# Varying a minibinder against an antibiotic biosynthesis monooxygenase

The target is an antibiotic biosynthesis monooxygenase from Actinomycetes. Its site combines a largely hydrophobic sheet face with a segment near the C-terminus that offers backbone hydrogen bonds.

Target sequence: MVYAYIQDVPIGEELYSRIIEGLGPQPLEGSLLHLCVRRDDGGLRYIDVWESEAHCARAFEERIHPAVDAAFAGARPGEPTIQHLDVVHAMGSLLVEKDS

Starting 83-residue minibinder: SKVEILVLITRKAIFVYVWRRHRHKGGGVTETFINYVEKPLLPSETTPRGVRRELKKALRRAIREVRGNPEAVRALREFLALQ

Backbone model:
């Protein structure tokens, strides 16, 4: 079952770029899609789709949290907001279609 | 470069995401956002036939929103034709 959410983060593009640089070029295992779009209020919105919740949890623990910590020097801005998507079906040119 | 489409169907909405994927000769990939549509679903629209109808509406809305991008329009029209 794919694991998908929309996450609004109160950061700008400069800080986002530092996080991406800290992650490096190796793809995150199980990441099917990561889009980063501008919000009208100057913050960012991530649209993330993972092969599973377990892939997401592992990537955060092993790769994403360390990269975020390094970019912020241990001080994070405010809390992100997360909208979990209850996906019952997914389709597209890059996805292997899976039943929920 | 290629225009890609992702559709997520949830119990409350259909999401259509459109972006460009460019594969570099060295093996890297660049992705650039183009558009997304969130189309809410009424409870009466969540049947398989209702979802198919609402998906087509969401795809047509996506086509209107990217009308200045011929490659995105073509990709969405081809995807719509398969539904």
């Amino acid at each position: 079952m794919v694991y998908a959410y929309i996450q609004d983060v109160p950061i700008g593009e400069e800080l986002y770029s530092r996080i991406i640089e800290g992650l490096g070029p190796q793809p995150l295992e199980g990441s099917l899609l990561h889009l980063c779009v501008r919000r009208d209020d100057g913050g960012l919105r991530y649209i993330d789709v993972w092969e599973s919740e377990a892939h997401c949890a592992r990537a955060f623990e092993e790769r994403i949290h360390p990269a975020v910590d390094a970019a912020f020097a241990g001080a994070r801005p405010g809390e992100p907001t997360i909208q979990h998507l209850d996906v019952v079906h997914a389709m597209g040119s890059l996805l292997v279609e899976k039943d929920s | 470069s290629k225009v890609e489409i992702l559709v997520l169907i949830t119990r409350k909405a259909i999401f259509v995401y459109v972006w460009r994927r460019h594969r570099h000769k060295g093996g890297g990939v660049t992705e650039t956002f183009i558009n997304y549509v969130e189309k809410p679903l009424l409870p009466s629209e969540t049947t398989p036939r209702g979802v198919r109808r609402e998906l087509k509406k969401a795809l047509r809305r996506a086509i209107r929103e990217v009308r200045g991008n011929p490659e995105a329009v073509r990709a969405l029209r081809e995807f719509l034709a398969l539904q």

The binder's first strand runs along target residues Asp86 to Leu95, while its second and third strands cover target Leu33, Leu35, Val37 and Ile47. All structures and outcomes here are computed predictions, not measurements. Each mutant is made from, and compared with, the best design so far, called the parent.

## I9W + T10W

In the first strand, Ile9 makes backbone hydrogen bonds with target Val88 and His89, and Thr10 rests against target Asp86 and Val87. The double tryptophan mutant ranks far worse. No reliable pose emerges, so it is only an inference that the rings crowd the strand pairing.

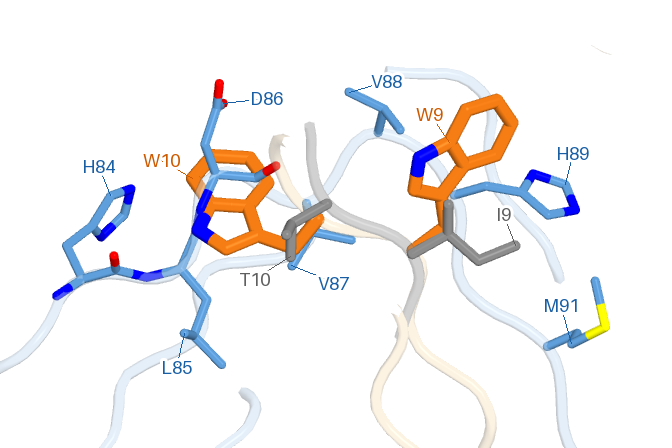
I9W + T10W laid onto the parent's pose near target Asp86 to His89, with old side chains gray, new ones orange and target residues blue. Dashes in these pictures mark polar contacts in a single prediction; the text counts only contacts that most of the models share.

## I9L + F79L

Ile9 also packs against target Val88 and His89, while Phe79, in the second helix, covers target Met91 and Gly92. Leucine at both is expected to hurt. The complex is too uncertain to interpret, though losing a strand-favoring, beta-branched residue at position 9 may contribute.

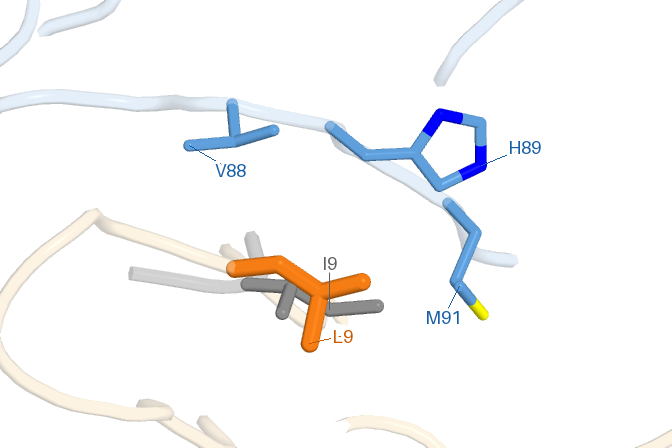
I9L beside target Val88, His89 and Met91.

## W19Y

Trp19, on the second strand, lies against target Leu33, Leu35 and Leu94. With tyrosine, predicted binding is much stronger, and this mutant becomes the parent. Tyr19 keeps the first two leucines and binder Glu31 gains target Leu33, although hydrogen bonds to target Ser93 disappear. The smaller ring may let the sheet settle more comfortably.

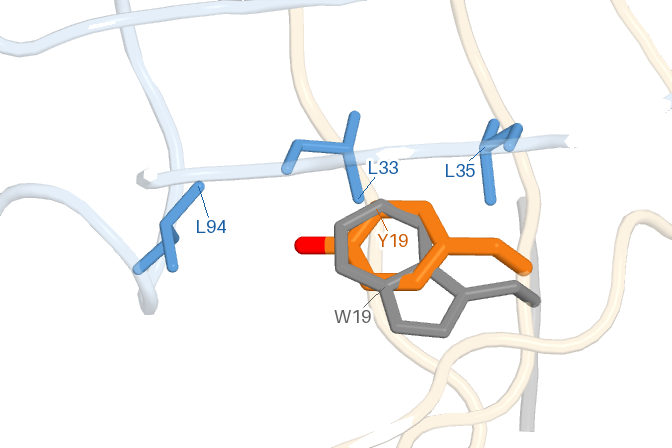
W19Y among target Leu33, Leu35 and Leu94.

## V7N + Y19L

First-strand Val7 meets target Met91 through backbone pairing and packing, and Tyr19 covers target Leu33 and Leu35. These substitutions are predicted to be strongly deleterious. Without a trustworthy pose, both a polar residue beside methionine and the missing ring remain possible causes.

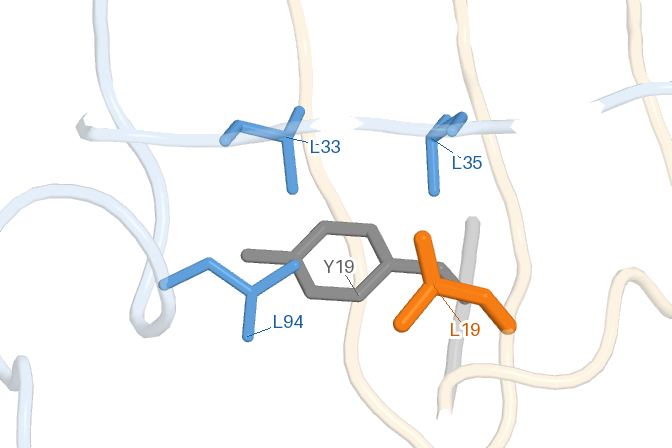
Y19L near target Leu33, Leu35 and Leu94.

## L8H + T32F

Leu8, in the first strand, contacts target Val87 and Ala90; third-strand Thr32 only grazes target Leu35. The mutant ranks far worse. His8 retains just Val87, and Phe32 finds no lasting partner. Histidine may be too polar here, though its effect is not isolated.

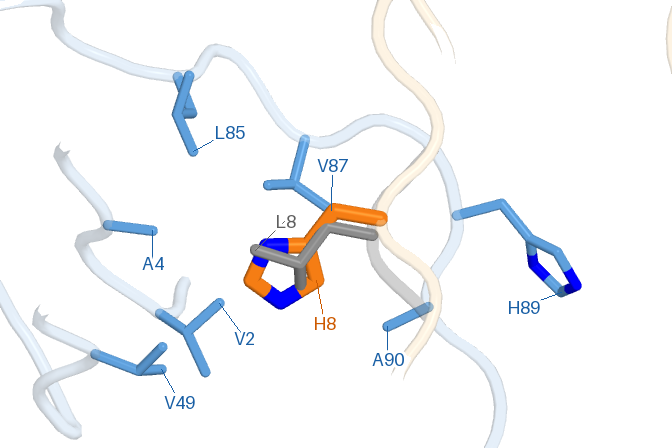
L8H with target Val49, Val87 and Ala90.

## T46F

Thr46 sits in a binder loop without consistent target contact. Phenylalanine is predicted to be neutral and is not kept. It reaches target Val88, but this peripheral contact apparently adds little.

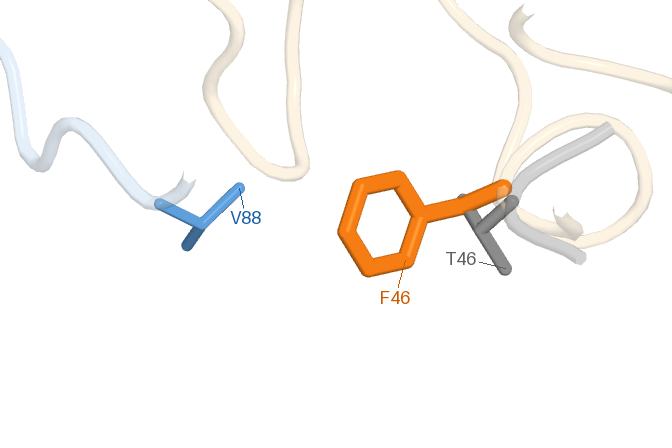
T46F next to target Val88.

## L6I + Y19V

First-strand Leu6 touches target Leu95, while Tyr19 spans target Leu33 and Leu35. Predicted binding is much weaker after these substitutions. The new isoleucine shifts to target Leu33 and Leu94, and Val19 holds only Leu35. The first strand gains contacts, but these may not make up for the ring's lost reach.

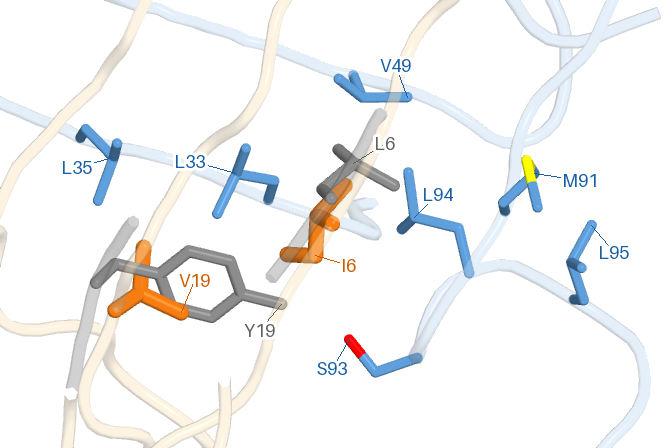
L6I + Y19V near target Leu33, Leu35, Leu94 and Leu95.

## R21F + L55Y

Second-strand Arg21 skims target Leu32, Leu94 and Glu97, and Leu55, in the first helix, meets target Met91. The aromatic pair is expected to reduce affinity sharply. Phe21 leans on Leu94 and Tyr55 stays on Met91, but binder Phe33 loses target Leu35, suggesting that the bulk displaces the sheet.

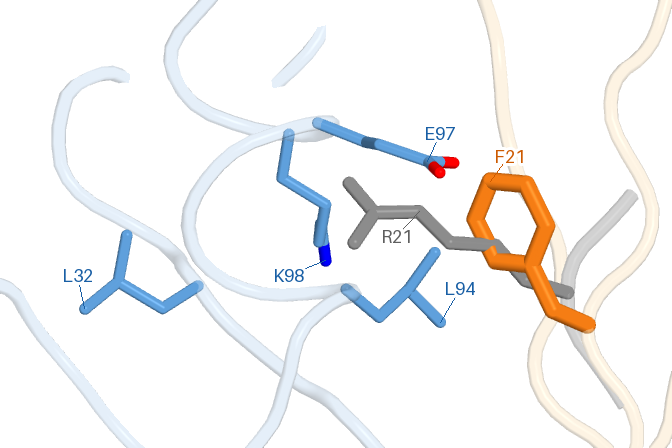
R21F beside target Leu32, Leu94 and Glu97.

## E31D + Y36M

On the third strand, Glu31 contacts target Leu33 and Leu35 and hydrogen-bonds to the target's His34 backbone; Tyr36 hydrogen-bonds to target Arg45. The mutant ranks better and becomes the parent. Both bonds vanish: Asp31 keeps only Leu33, and Met36 has no stable partner. Binder Glu4, however, regains its bond to target Ser93, and binder Leu6 picks up target Leu94, so the first strand may sit better.

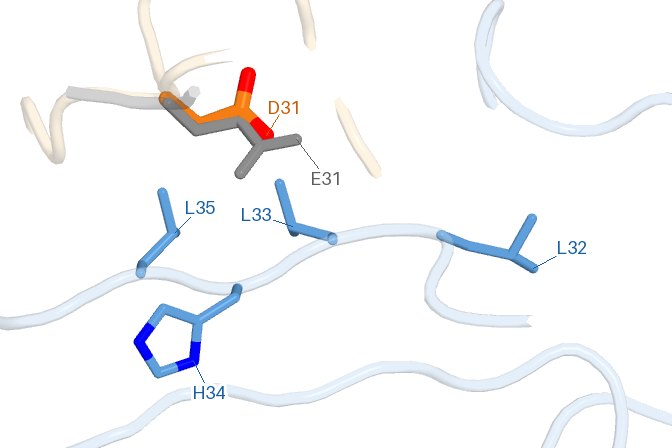
E31D alongside target Leu33, His34 and Leu35.

## I9H + D31V

Ile9 pairs with target Val88 and His89, and Asp31 touches target Leu33. This combination is expected to hurt badly. His9 preserves the pairing and Val31 adds target Leu35, but binder Leu8 loses target Val87 and binder Phe33 loses target Leu35 and Ile47. Local gains seem to cost hydrophobic packing elsewhere.

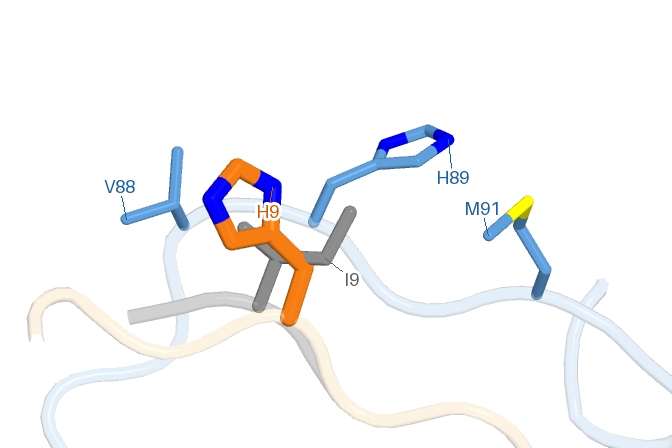
I9H against target Val88, His89 and Met91.

## I9V

Besides its backbone bonds, Ile9 packs against target His89. Trimming it to valine leaves predicted binding about the same, and the parent stays. Val9 keeps these interactions and adds packing with target Val88, while binder Leu6 loses target Leu94. A smaller beta-branched residue appears sufficient.

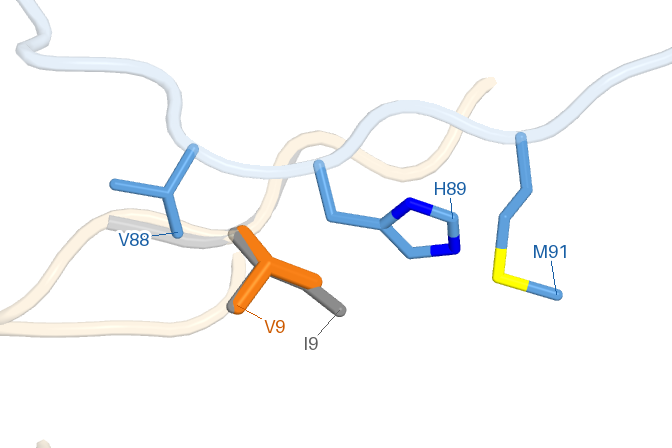
I9V beside target Val88, His89 and Met91.

## I5V + Y17I

First-strand Ile5 brushes target Met91 to Ser93, and second-strand Tyr17 rests on target Ile47. Shrinking both is expected to enhance affinity, and the pair is carried forward. Neither new residue makes much contact, but binder Met36 now reaches target Ile6. Less bulk may allow a closer fit, though neither substitution can be credited alone.

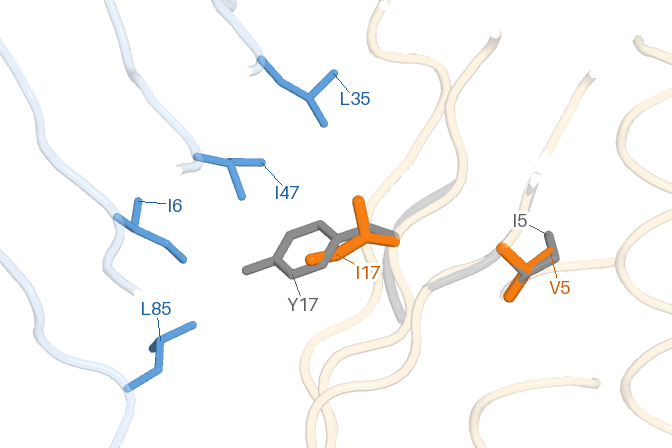
I5V + Y17I with target Ile6, Leu35 and Ile47.

## V5A + I9V

Val5 lies at the fringe of target Met91 to Ser93, while Ile9 pairs with target Val88 and His89. The mutant ranks level with the parent, which is retained. Ala5 remains marginal and Val9 keeps the pairing, so the removed carbons are probably dispensable.

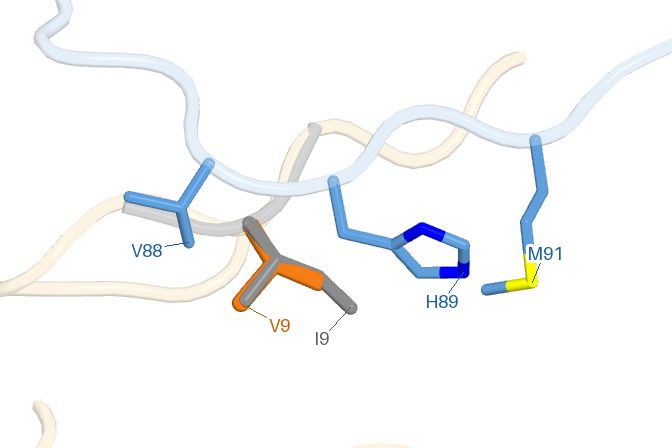
I9V near target Val88, His89 and Met91.

## I9V + R21K

Ile9 sits against target His89, and Arg21 in this parent hydrogen-bonds to the backbone of target Leu32. The substitutions are predicted to be neutral and are not adopted. Val9 preserves the contacts, while Lys21 merely grazes target Leu94, implying that the arginine's bond matters little.

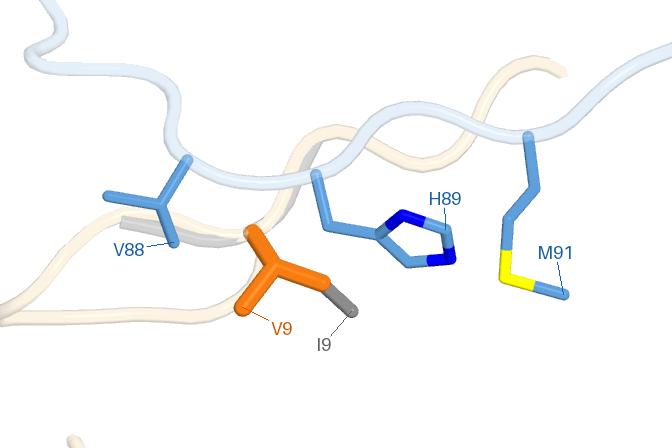
I9V with target Val88, His89 and Met91.

## R64E

Arg64, in the first helix, has no regular target partner. Reversing its charge leaves the ranking essentially unchanged, and the parent stands. Glu64 makes no contact either, presumably being too distant to matter.

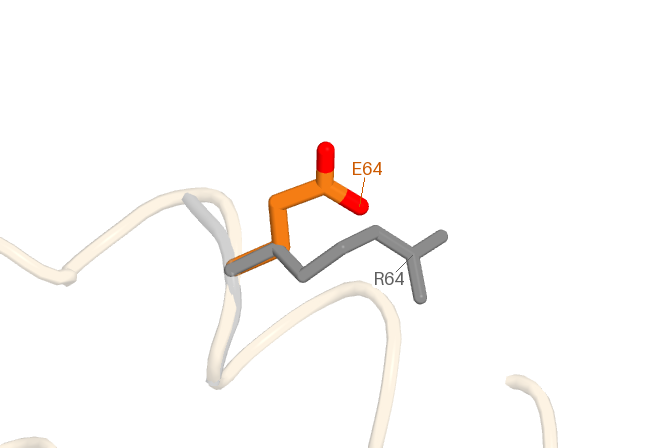
R64E, with no target residue close enough to draw.

## V7W + T10Q

Val7 engages target Met91, and Thr10 touches target Leu85 and Asp86. Predicted binding is far weaker with the larger residues. Trp7 adds target His89, but Gln10 keeps only Leu85, and binder Leu55 loses Met91. The indole may push the helix aside, and both substitutions remove beta branching.

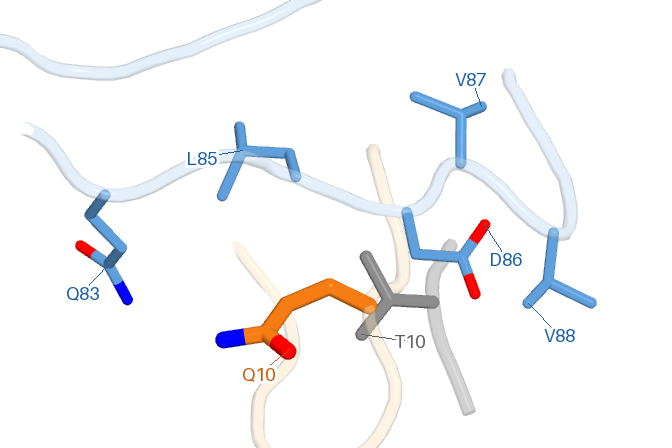
T10Q near target Leu85, Asp86 and Val87.

## F15Y + F79K

Second-strand Phe15 contacts target Ile6 and Leu85, and Phe79 leans on target Met91. The mutant ranks about the same and is set aside. Tyr15 keeps Leu85 and hydrogen-bonds to target Gln83, while Lys79 scarcely reaches Met91. Either both changes are mild or they offset each other.

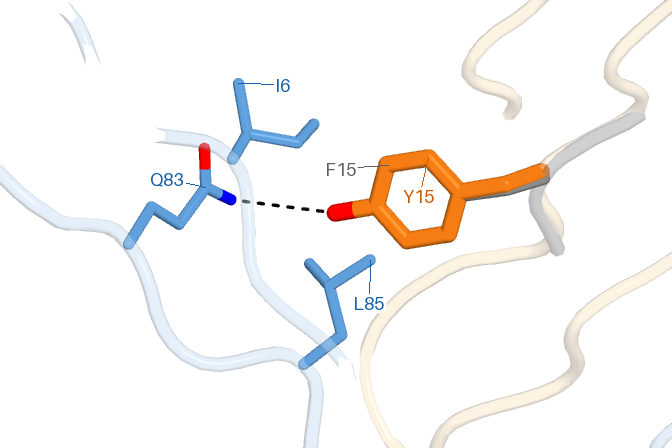
F15Y among target Ile6, Gln83 and Leu85.

## L8Y

Leu8 packs against target Val87. Tyrosine is predicted to be strongly deleterious. It keeps Val87, reaches target Ala4, Tyr5, Ile6, Ile47 and Val49, and hydrogen-bonds to the target's Asp48 backbone. These additions may reflect a large, polar-tipped ring wedged into a space better suited to leucine.

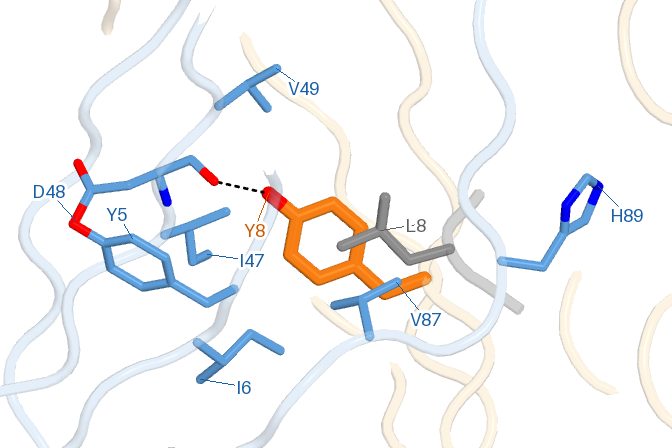
L8Y surrounded by target Ile6, Ile47, Asp48, Val49 and Val87.

## D31L + T32I

Asp31 rests on target Leu33, and Thr32 lightly touches target Leu35. The hydrophobic pair is expected to reduce affinity greatly. Leu31 moves to target Leu35 and Val37, and Ile32 has no persistent contact. Binder Glu4 loses its bond to target Ser93, while binder Val7 and Phe33 lose packing with target Met91 and Leu35, respectively, suggesting a shifted binder.

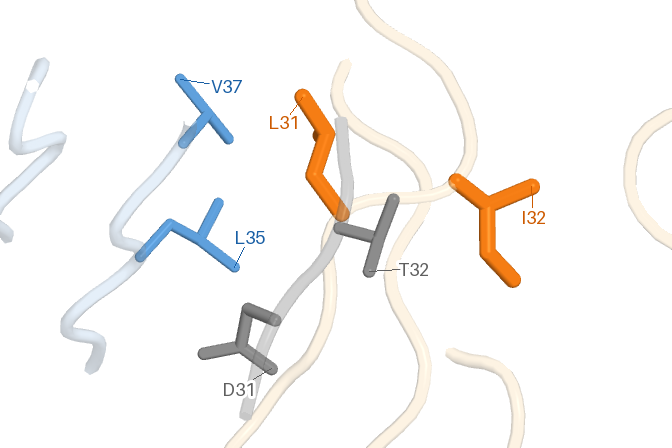
D31L + T32I near target Leu35 and Val37, with the parent laid onto the mutant's pose.

## I5V + Y17I + W19Y + E31D + Y36M

The best design overall carries these substitutions. It ranks far better than the start, and its interface is predicted with confidence.

Final sequence: SKVEVLVLITRKAIFVIVYRRHRHKGGGVTDTFINMVEKPLLPSETTPRGVRRELKKALRRAIREVRGNPEAVRALREFLALQ

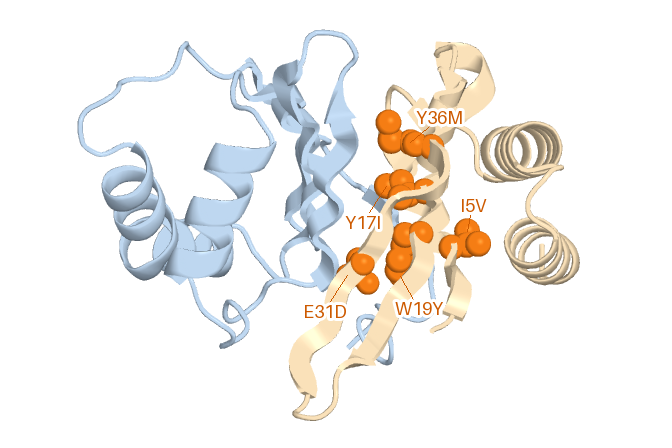
The final complex, target pale blue and binder pale orange, with side chains that differ from the start as orange spheres.

The predictions favor a binder strand whose positions 7 and 9 pair with the target backbone at Met91, Val88 and His89. Compact, beta-branched residues seem to suit it: valine at 7, isoleucine or valine at 9, and threonine at 10, with leucines at 6 and 8.

Across the target's hydrophobic face, the clearest preference is tyrosine over tryptophan at binder position 19, covering target Leu33 and Leu35. Binder Phe15, Phe33 and Met36 extend the packing, and binder Leu55 and Phe79 flank target Met91. A short acidic residue at 31 and smaller residues at 5 and 17 are favored, though only paired substitutions support this.

The predictions argue against tyrosine at 8 and, less directly, against bulky or polar replacements at 7 to 9, aliphatic residues at 19 and hydrophobic ones at 31. They favor side chains that fit without disturbing their neighbors over those that simply touch more of the target.